# Nanobody variants against a Streptomyces cupin

The target is a Cupin 2 conserved barrel domain-containing protein from Streptomyces.

Target sequence: MTTRIPTSVQGHDKSSAHAIAAPHADNGRRTLPCRKKAMEMPKVSRDTATQGGDYGAVVDRSEVFGDYTVDFLTFREDVDHRPLLKGLPDDRCQGPHWGYVFRGELTFHYADHDEVYHEGDAFYAPAGHVPVHTEPGSEYLQISPSDELRRTSEVIMKNFTAQRPQG

Starting nanobody, numbered sequentially along the chain: QVQLVESGGGMVQPGGSLRLSCAASGFTFRRSMMSWVRRAPGKGPEWVSVIFSDSSITSYADSVEGRFTISRDNAKNTLYLQMNSLKPEDTALYYCARIRLTSGGTVEYWGQGTQVTVSS

This is the structural model for those sequences.
């Protein structure tokens, strides 16, 4: 994600290694016509996001930037994802997330511990997590590799359709 | 007031095709996850298919995968189910449903259903 970083998991996501030599950042301030596609401003807010949906317990407003998806998530209810992730490696999400908690709190279950992320936390959730509790009313931002997010969503939907409808 | 009105059911011979439609109103259809649910005679409900708000992800019950196609037109607030290669086992009342994603699958709103009968 960011270039500079990090402490514990720096460079752990090796997918970016091949692009490191690209000095494209120097062109970003040129306002040249070729990339004046600034009609799509390189920012998003909950109100401007073009994607996402209302899934009842969860509302998602999202936007894809390059290979990453930015999700603004609001939880109306607690959702335990354990039943929905069966079929992923170790039945756990494989897409890392970078995020920030605007309100409330959320709990991610790992193989040997839980992490609780509270209001005001910026967080990194490496692969191998399961969201098991989110305080109702919580709002947070999540940035994830789009391909991994899509894979996880497909597994969730398959597990969902394999159950019997309730309600 | 939420309304889901299904149409397009009928009688058809095995191997035939039908296309179901669902007209939706009273909610923001383009942002909702939608599904088809069926209830065969003497059986409980079963998911047939689900579709994300932007159609980016669909999923099907194993028994219909490869034969049925869910789609939506958000400009017309309409959900569709194309059913090909129909079998007697597909005989059921088919419901359009708005779903609620929880730890288990929950139907928030049901339509009245449209009957599909597949018989020789």
């Amino acid at each position: 994600m960011t270039t500079r970083i990090p402490t514990s998991v720096q460079g752990h996501d090796k997918s970016s290694a091949h692009a490191i030599a690209a000095p494209h950042a120097d062109n970003g301030r040129r306002t040249l016509p070729c990339r004046k596609k600034a009609m799509e401003m390189p920012k998003v807010s909950r109100d401007t996001a073009t994607q996402g949906g209302d899934y009842g317990a969860v509302v998602d407003r999202s936007e894809v930037f390059g290979d990453y998806t930015v999700d603004f998530l609001t939880f109306r209810e607690d959702v335990d994802h354990r039943p929905l992730l069966k079929g992923l490696p170790d039945d756990r999400c494989q897409g890392p997330h970078w995020g920030y908690v605007f309100r409330g709190e959320l709990t991610f279950h790992y193989a040997d511990h839980d992490e609780v992320y509270h209001e005001g936390d910026a967080f990194y959730a490496p692969a191998g997590h399961v969201p098991v509790h989110t305080e109702p009313g919580s709002e947070y931002l999540q940035i994830s590799p789009s391909d991994e997010l899509r894979r996880t969503s497909e597994v969730i939907m398959k597990n969902f359709t394999a159950q019997r409808p309730q309600g | 007031q939420v309304q889901l009105v299904e149409s397009g059911g009928g009688m058809v011979q095995p191997g035939g095709s039908l296309r179901l439609s669902c007209a939706a109103s009273g909610f923001t259809f383009r942002r909702s996850m939608m599904s088809w649910v069926r209830r065969a005679p003497g059986k409980g409900p079963e998911w047939v298919s689900v579709i994300f708000s932007d159609s980016s992800i669909t999923s099907y019950a194993d028994s219909v995968e490869g034969r049925f196609t869910i789609s939506r037109d958000n400009a017309k607030n309409t959900l569709y189910l194309q059913m090909n290669s129909l079998k007697p086992e597909d005989t059921a009342l088919y419901y359009c449903a708005r779903i609620r994603l929880t730890s288990g699958g929950t139907v928030e709103y049901w339509g009245q259903g449209t009957q599909v009968t597949v018989s020789s």

All structures and outcomes here are computational predictions, assessed at the binding interface rather than measured.

## CDR3 and the contacts around target Met157

Will the target be bound less tightly after Ser103Gly in the binder's CDR3?

Result: Yes, less tightly, by prediction. Ser103 rests against target Asp80, whereas glycine only grazes target Pro83 and Leu84. Removing the side chain probably costs packing and may loosen the loop. Serine stays.

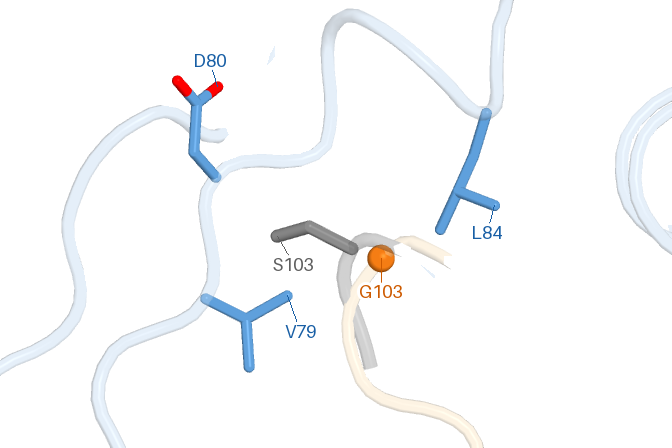
Ser103Gly near target Val79, Asp80 and Leu84, with the old side chain gray, the new residue orange and the target blue. Dashes in these pictures mark polar contacts in a single prediction; only those that persist from model to model count as bonds in the text.

Is Ser59Asp in CDR2, together with Val107Tyr in CDR3, likely to hurt the interaction?

Result: Yes, it is predicted to hurt badly. Ser59 packs against target Met157 and hydrogen-bonds to target Thr161; aspartate trades both for a salt bridge with target Lys158. Tyr107 loses valine's backbone hydrogen bond to target Gln166 and finds no stable partner. The binder shifts, losing framework packing against target Phe160 and Pro165. Neither replacement can be blamed alone, and neither is kept.

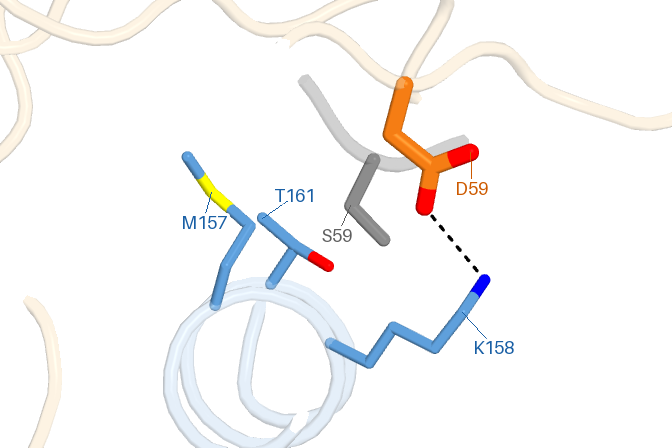
Ser59Asp beside target Met157, Lys158 and Thr161.

What is the verdict on Ser59Asp paired with Arg100Ile in CDR3?

Result: Strongly detrimental in the prediction. Asp59 again pairs with target Lys158, while Ile100 gives up arginine's packing against target Gly56 and salt bridge to target Glu77. The binder moves and the same framework contacts disappear. Both Asp59 designs fare poorly, suggesting that this site prefers neutral serine, though neither isolates the effect. The start remains the best design so far.

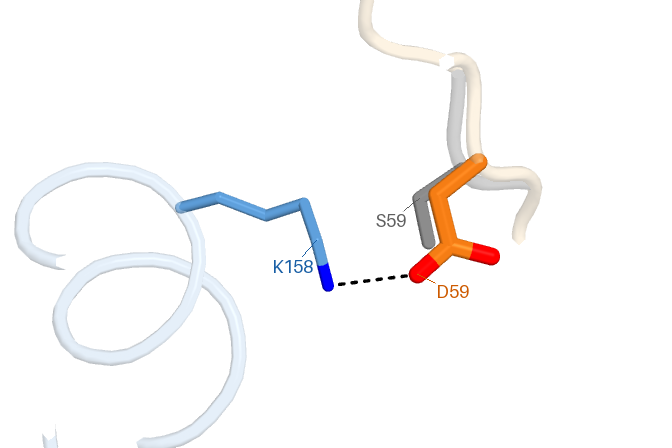
Ser59Asp beside target Lys158, with the old binder superimposed on the new pose.

If the binder carried Met33Trp in CDR1, plus Gly105Gln and Val107Thr in CDR3, would binding get stronger?

Result: No, predicted binding would weaken greatly. Trp33 touches target Tyr55 and Met157, as methionine does. Gln105 reaches target Phe160 and Gln163, but both CDR3 positions lose their backbone hydrogen bonds to target Gln166. Added bulk may explain the accompanying shift in pose. All three are dropped.

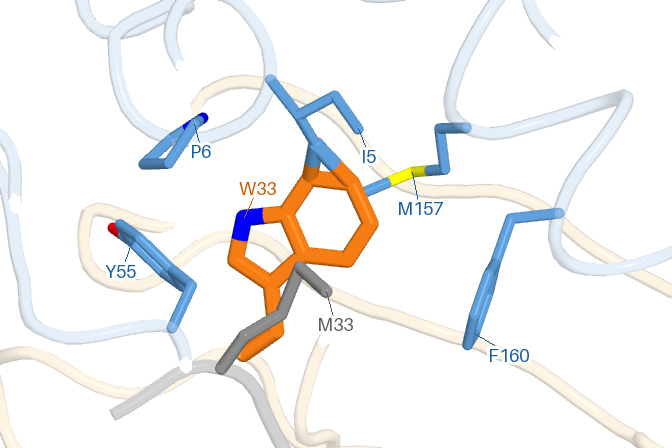
Met33Trp among target Tyr55, Met157 and Phe160.

Will the target be held less tightly after Ile99Val in CDR3?

Result: No, about equally tightly in the model. Both branched hydrophobic side chains contact target Phe160, so isoleucine's extra carbon appears dispensable. With no clear gain, Ile99 stays.

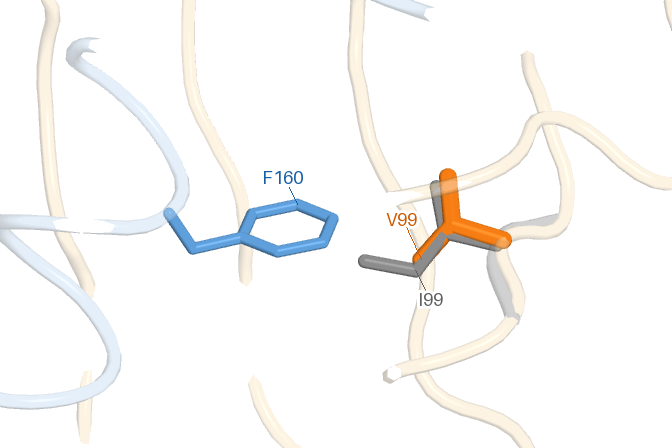
Ile99Val beside target Phe160.

Are the CDR3 replacements Ser103Ile, Gly105Ile and Val107Trp likely to hurt the interaction?

Result: Yes, the predicted harm is large. Ile103 loses serine's contact with target Asp80. Ile105 meets target Phe160 and Gln163, and Trp107 meets target Pro165, but both backbone bonds to target Gln166 vanish and the pose changes. The new packing apparently cannot make up for a backbone fit that glycine may permit. The starting design stands.

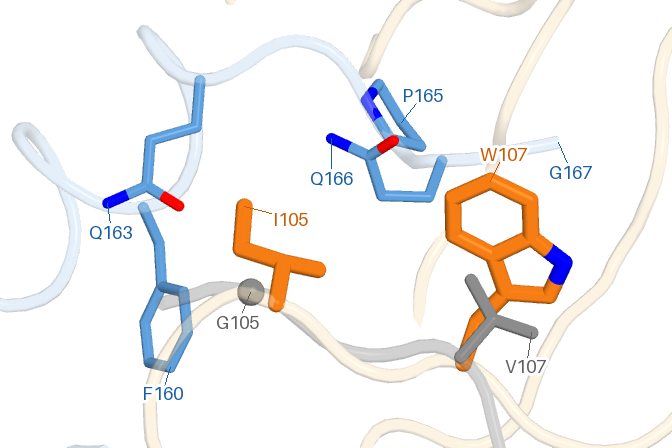
Gly105Ile and Val107Trp near target Phe160, Gln163, Pro165 and Gln166.

## CDR1 and CDR2 along the target's helical face

What is the verdict on Met33Leu in CDR1 with Phe52Met in CDR2?

Result: Beneficial, by prediction. Leu33 keeps the contacts with target Tyr55 and Met157 and adds target Phe160. Met52 still touches target Met157 but exchanges target Ser153 for Tyr55. Compact leucine and flexible methionine may fit this hydrophobic patch better, although their contributions cannot be separated. Both are carried forward.

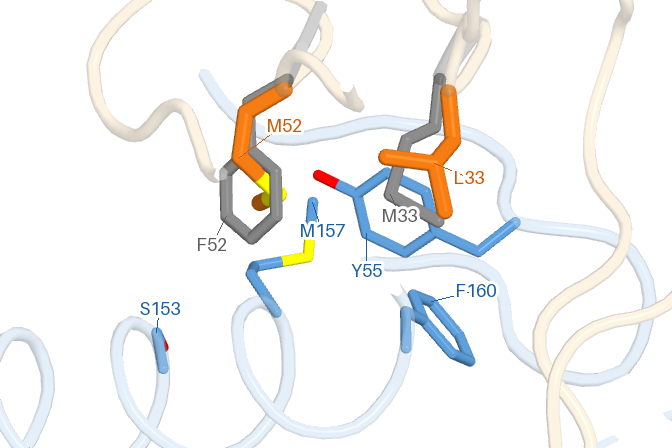
Met33Leu and Phe52Met among target Tyr55, Ser153, Met157 and Phe160.

If the binder also carried Ser56Asp in CDR2, would binding get stronger?

Result: Yes, it is predicted to strengthen. Ser56 makes a backbone hydrogen bond to target Arg150, while aspartate only brushes that residue, so direct contacts do not explain the gain. Longer-range attraction to the positive arginine is one possibility. Asp56 joins the best design so far.

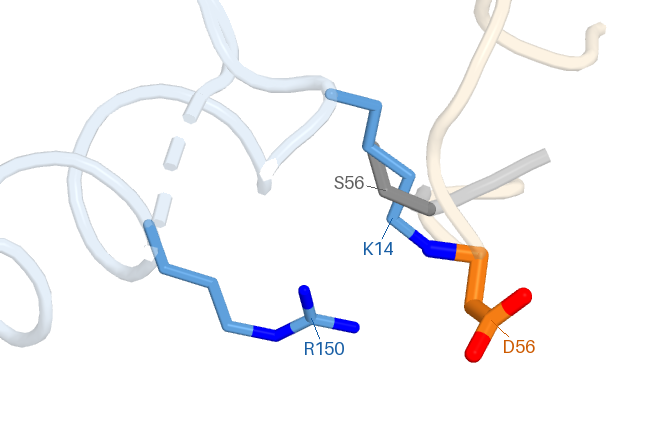
Ser56Asp near target Lys14 and Arg150.

Will the target be bound less tightly after the neighboring replacement Ser55Asp?

Result: No, modelled binding is about equally tight. Ser55 has no lasting target contact, and aspartate merely skims target Arg150. A second negative charge here seems to add little and is not kept.

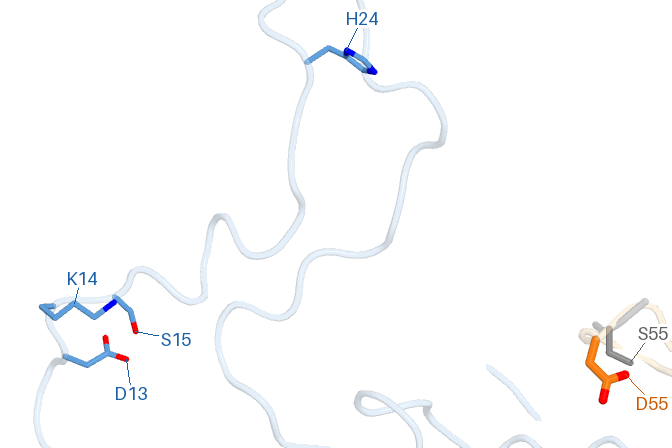
Ser55Asp near target Asp13, Lys14, Ser15 and His24.

Is Ser55Gly likely to hurt the interaction?

Result: No, the predicted interaction stays about the same. Neither serine nor glycine engages the target consistently, which fits a tolerant position at the edge of the interface. Ser55 remains.

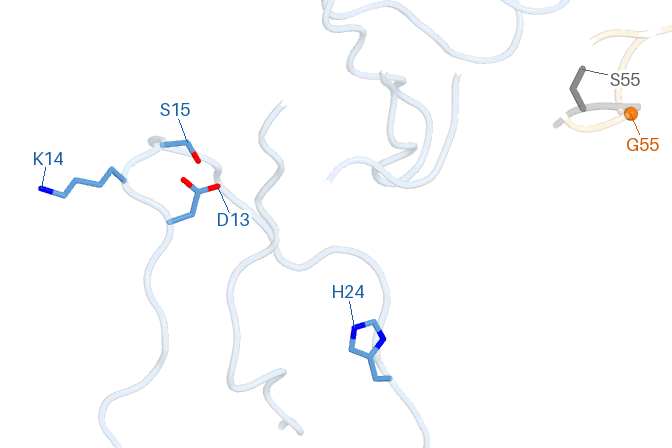
Ser55Gly near target Asp13, Lys14, Ser15 and His24.

What is the verdict on Leu33Val in CDR1 with Ile57Trp in CDR2?

Result: Strongly detrimental in the model. The shorter Val33 retains target Tyr55 but loses Met157. Ile57 lies along target Arg150, Ser153, Glu154 and Met157; tryptophan, despite its size, keeps only the latter two. The binder shifts, and its Trp47 loses packing against target Phe160 and Arg164. Poor shape matching at either position could be responsible. Both are discarded.

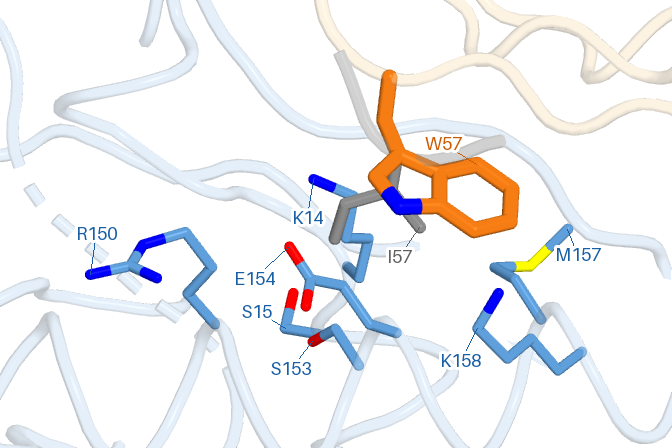
Ile57Trp beside target Arg150, Ser153, Glu154 and Met157.

If the binder carried Met52Tyr, would binding get stronger?

Result: No, it is expected to weaken instead. Tyrosine keeps methionine's contact with target Met157 and adds target Ser153, as the original phenylalanine does, while binder Arg31 loses packing against target Arg61. A flexible chain seems to suit this site better than a rigid ring. Met52 stays.

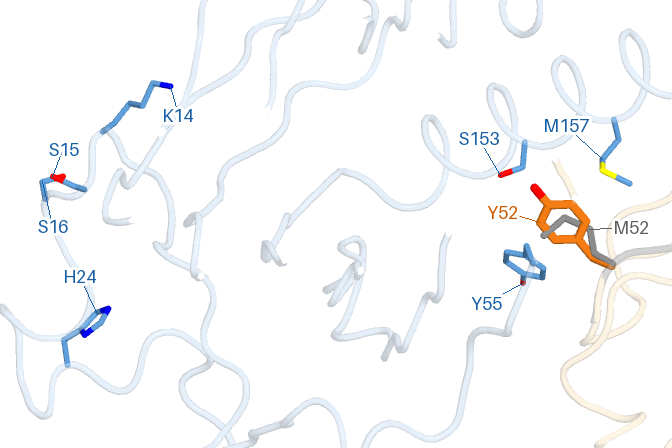
Met52Tyr near target Tyr55, Ser153 and Met157.

## Across the CDR loops

Will the target be bound less tightly after Leu33Gly, Ile57Val and Gly105Leu?

Result: Yes, far less tightly, by prediction. Gly33 gives up leucine's packing against target Tyr55 and Met157, and Val57 no longer reaches target Arg150 or Met157. Leu105 touches target Leu84 and Phe160 but loses the backbone bond to target Gln166. Thinner packing and a disturbed CDR3 may both contribute. None is retained.

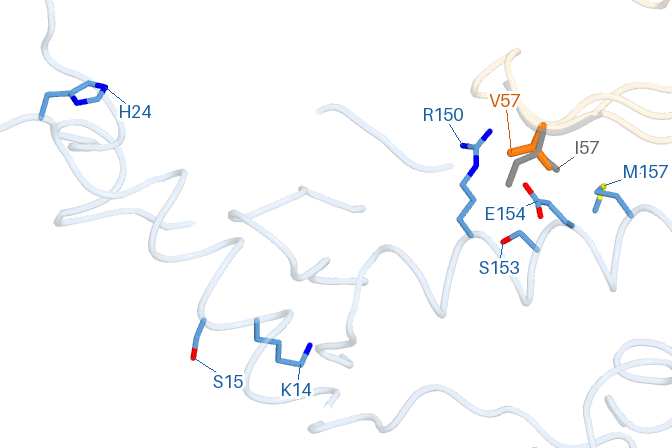
Ile57Val beside target Arg150, Ser153, Glu154 and Met157.

Is Arg31Trp in CDR1, with Ser103Pro and Val107Ile in CDR3, likely to hurt the interaction?

Result: No, it is predicted to help. Trp31 removes a positive charge near target Arg61, preserves the backbone bond to target Asp54, and extends packing from target Gly53 and Arg61 to Gln51 and Gly52. A glycine-rich loop exposes backbone on which a flat ring can rest. Ser103 touches target Pro83 in the best design so far; proline adds target Leu84 and a backbone hydrogen bond to target Gln163.

Ile107 loses the bond to target Gln166, and binder Trp47 loses its bonds to the target backbone, so those contacts appear expendable here. No single replacement can take the credit, and all three are carried forward.

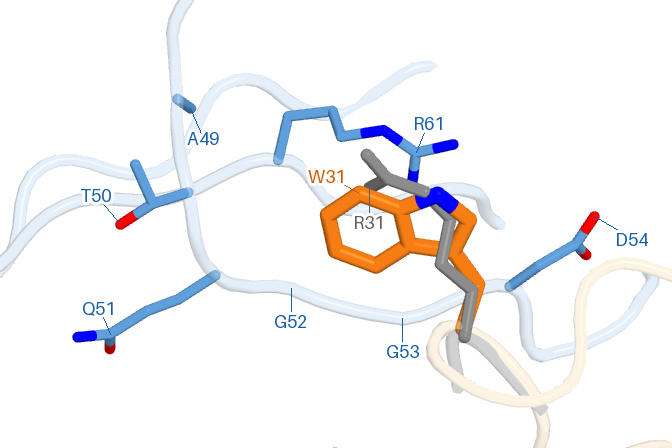
Arg31Trp beside target Gln51, Gly52, Gly53, Asp54 and Arg61.

What is the verdict on Arg30Lys in CDR1 with Arg100His in CDR3?

Result: Neutral in the prediction. Lys30 loses arginine's hydrogen bond to the backbone of target Thr50. His100 keeps target Gly56 but loses target Ala57 and the Glu77 salt bridge. These contacts may be worth little, or be offset by new ones from binder Pro45 to target Arg164 and binder Ile107 to target Pro165. Both arginines stay.

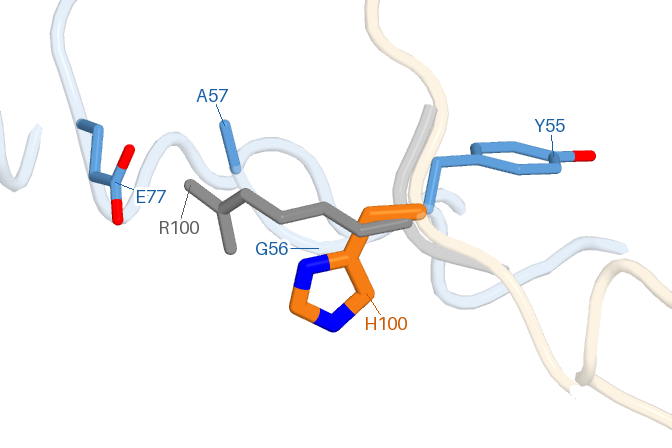
Arg100His near target Tyr55, Gly56, Ala57 and Glu77.

## The whole interface

The best design overall carries Arg31Trp, Met33Leu, Phe52Met, Ser56Asp, Ser103Pro and Val107Ile, and is predicted to bind far better than the start.

Final sequence: QVQLVESGGGMVQPGGSLRLSCAASGFTFRWSLMSWVRRAPGKGPEWVSVIMSDSDITSYADSVEGRFTISRDNAKNTLYLQMNSLKPEDTALYYCARIRLTPGGTIEYWGQGTQVTVSS

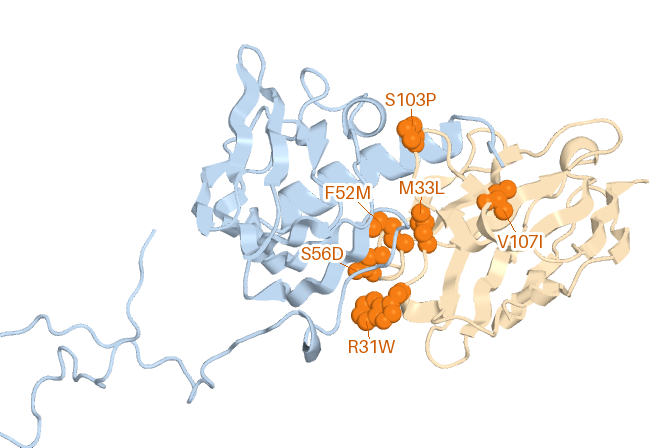
The final complex, with the target pale blue, the binder pale orange and side chains that differ from the start as orange spheres.

The predictions favor medium-sized hydrophobic side chains around target Tyr55 and Met157, supplied by binder Leu33, Met52 and Ile57. Binder Trp47, Val50 and Ile99 cover target Phe160, while binder Asp62 and Glu65 pair with target Lys158; of these, only position 99 is varied, and it accepts valine. Around this core, the favored binder has aspartate at 56 and the combination of Trp31, Pro103 and Ile107. Position 55 is tolerant, as are 30 and 100 to lysine and histidine together.

The predictions also favor keeping binder Ser59 beside target Thr161 and binder Gly105 against the backbone of target Gln166. They disfavor tyrosine at 52 and glycine at 103. On the less direct evidence of combined replacements, they also argue against aspartate at 59, bulky residues at 105, and either shrinking or greatly enlarging positions 33 and 57.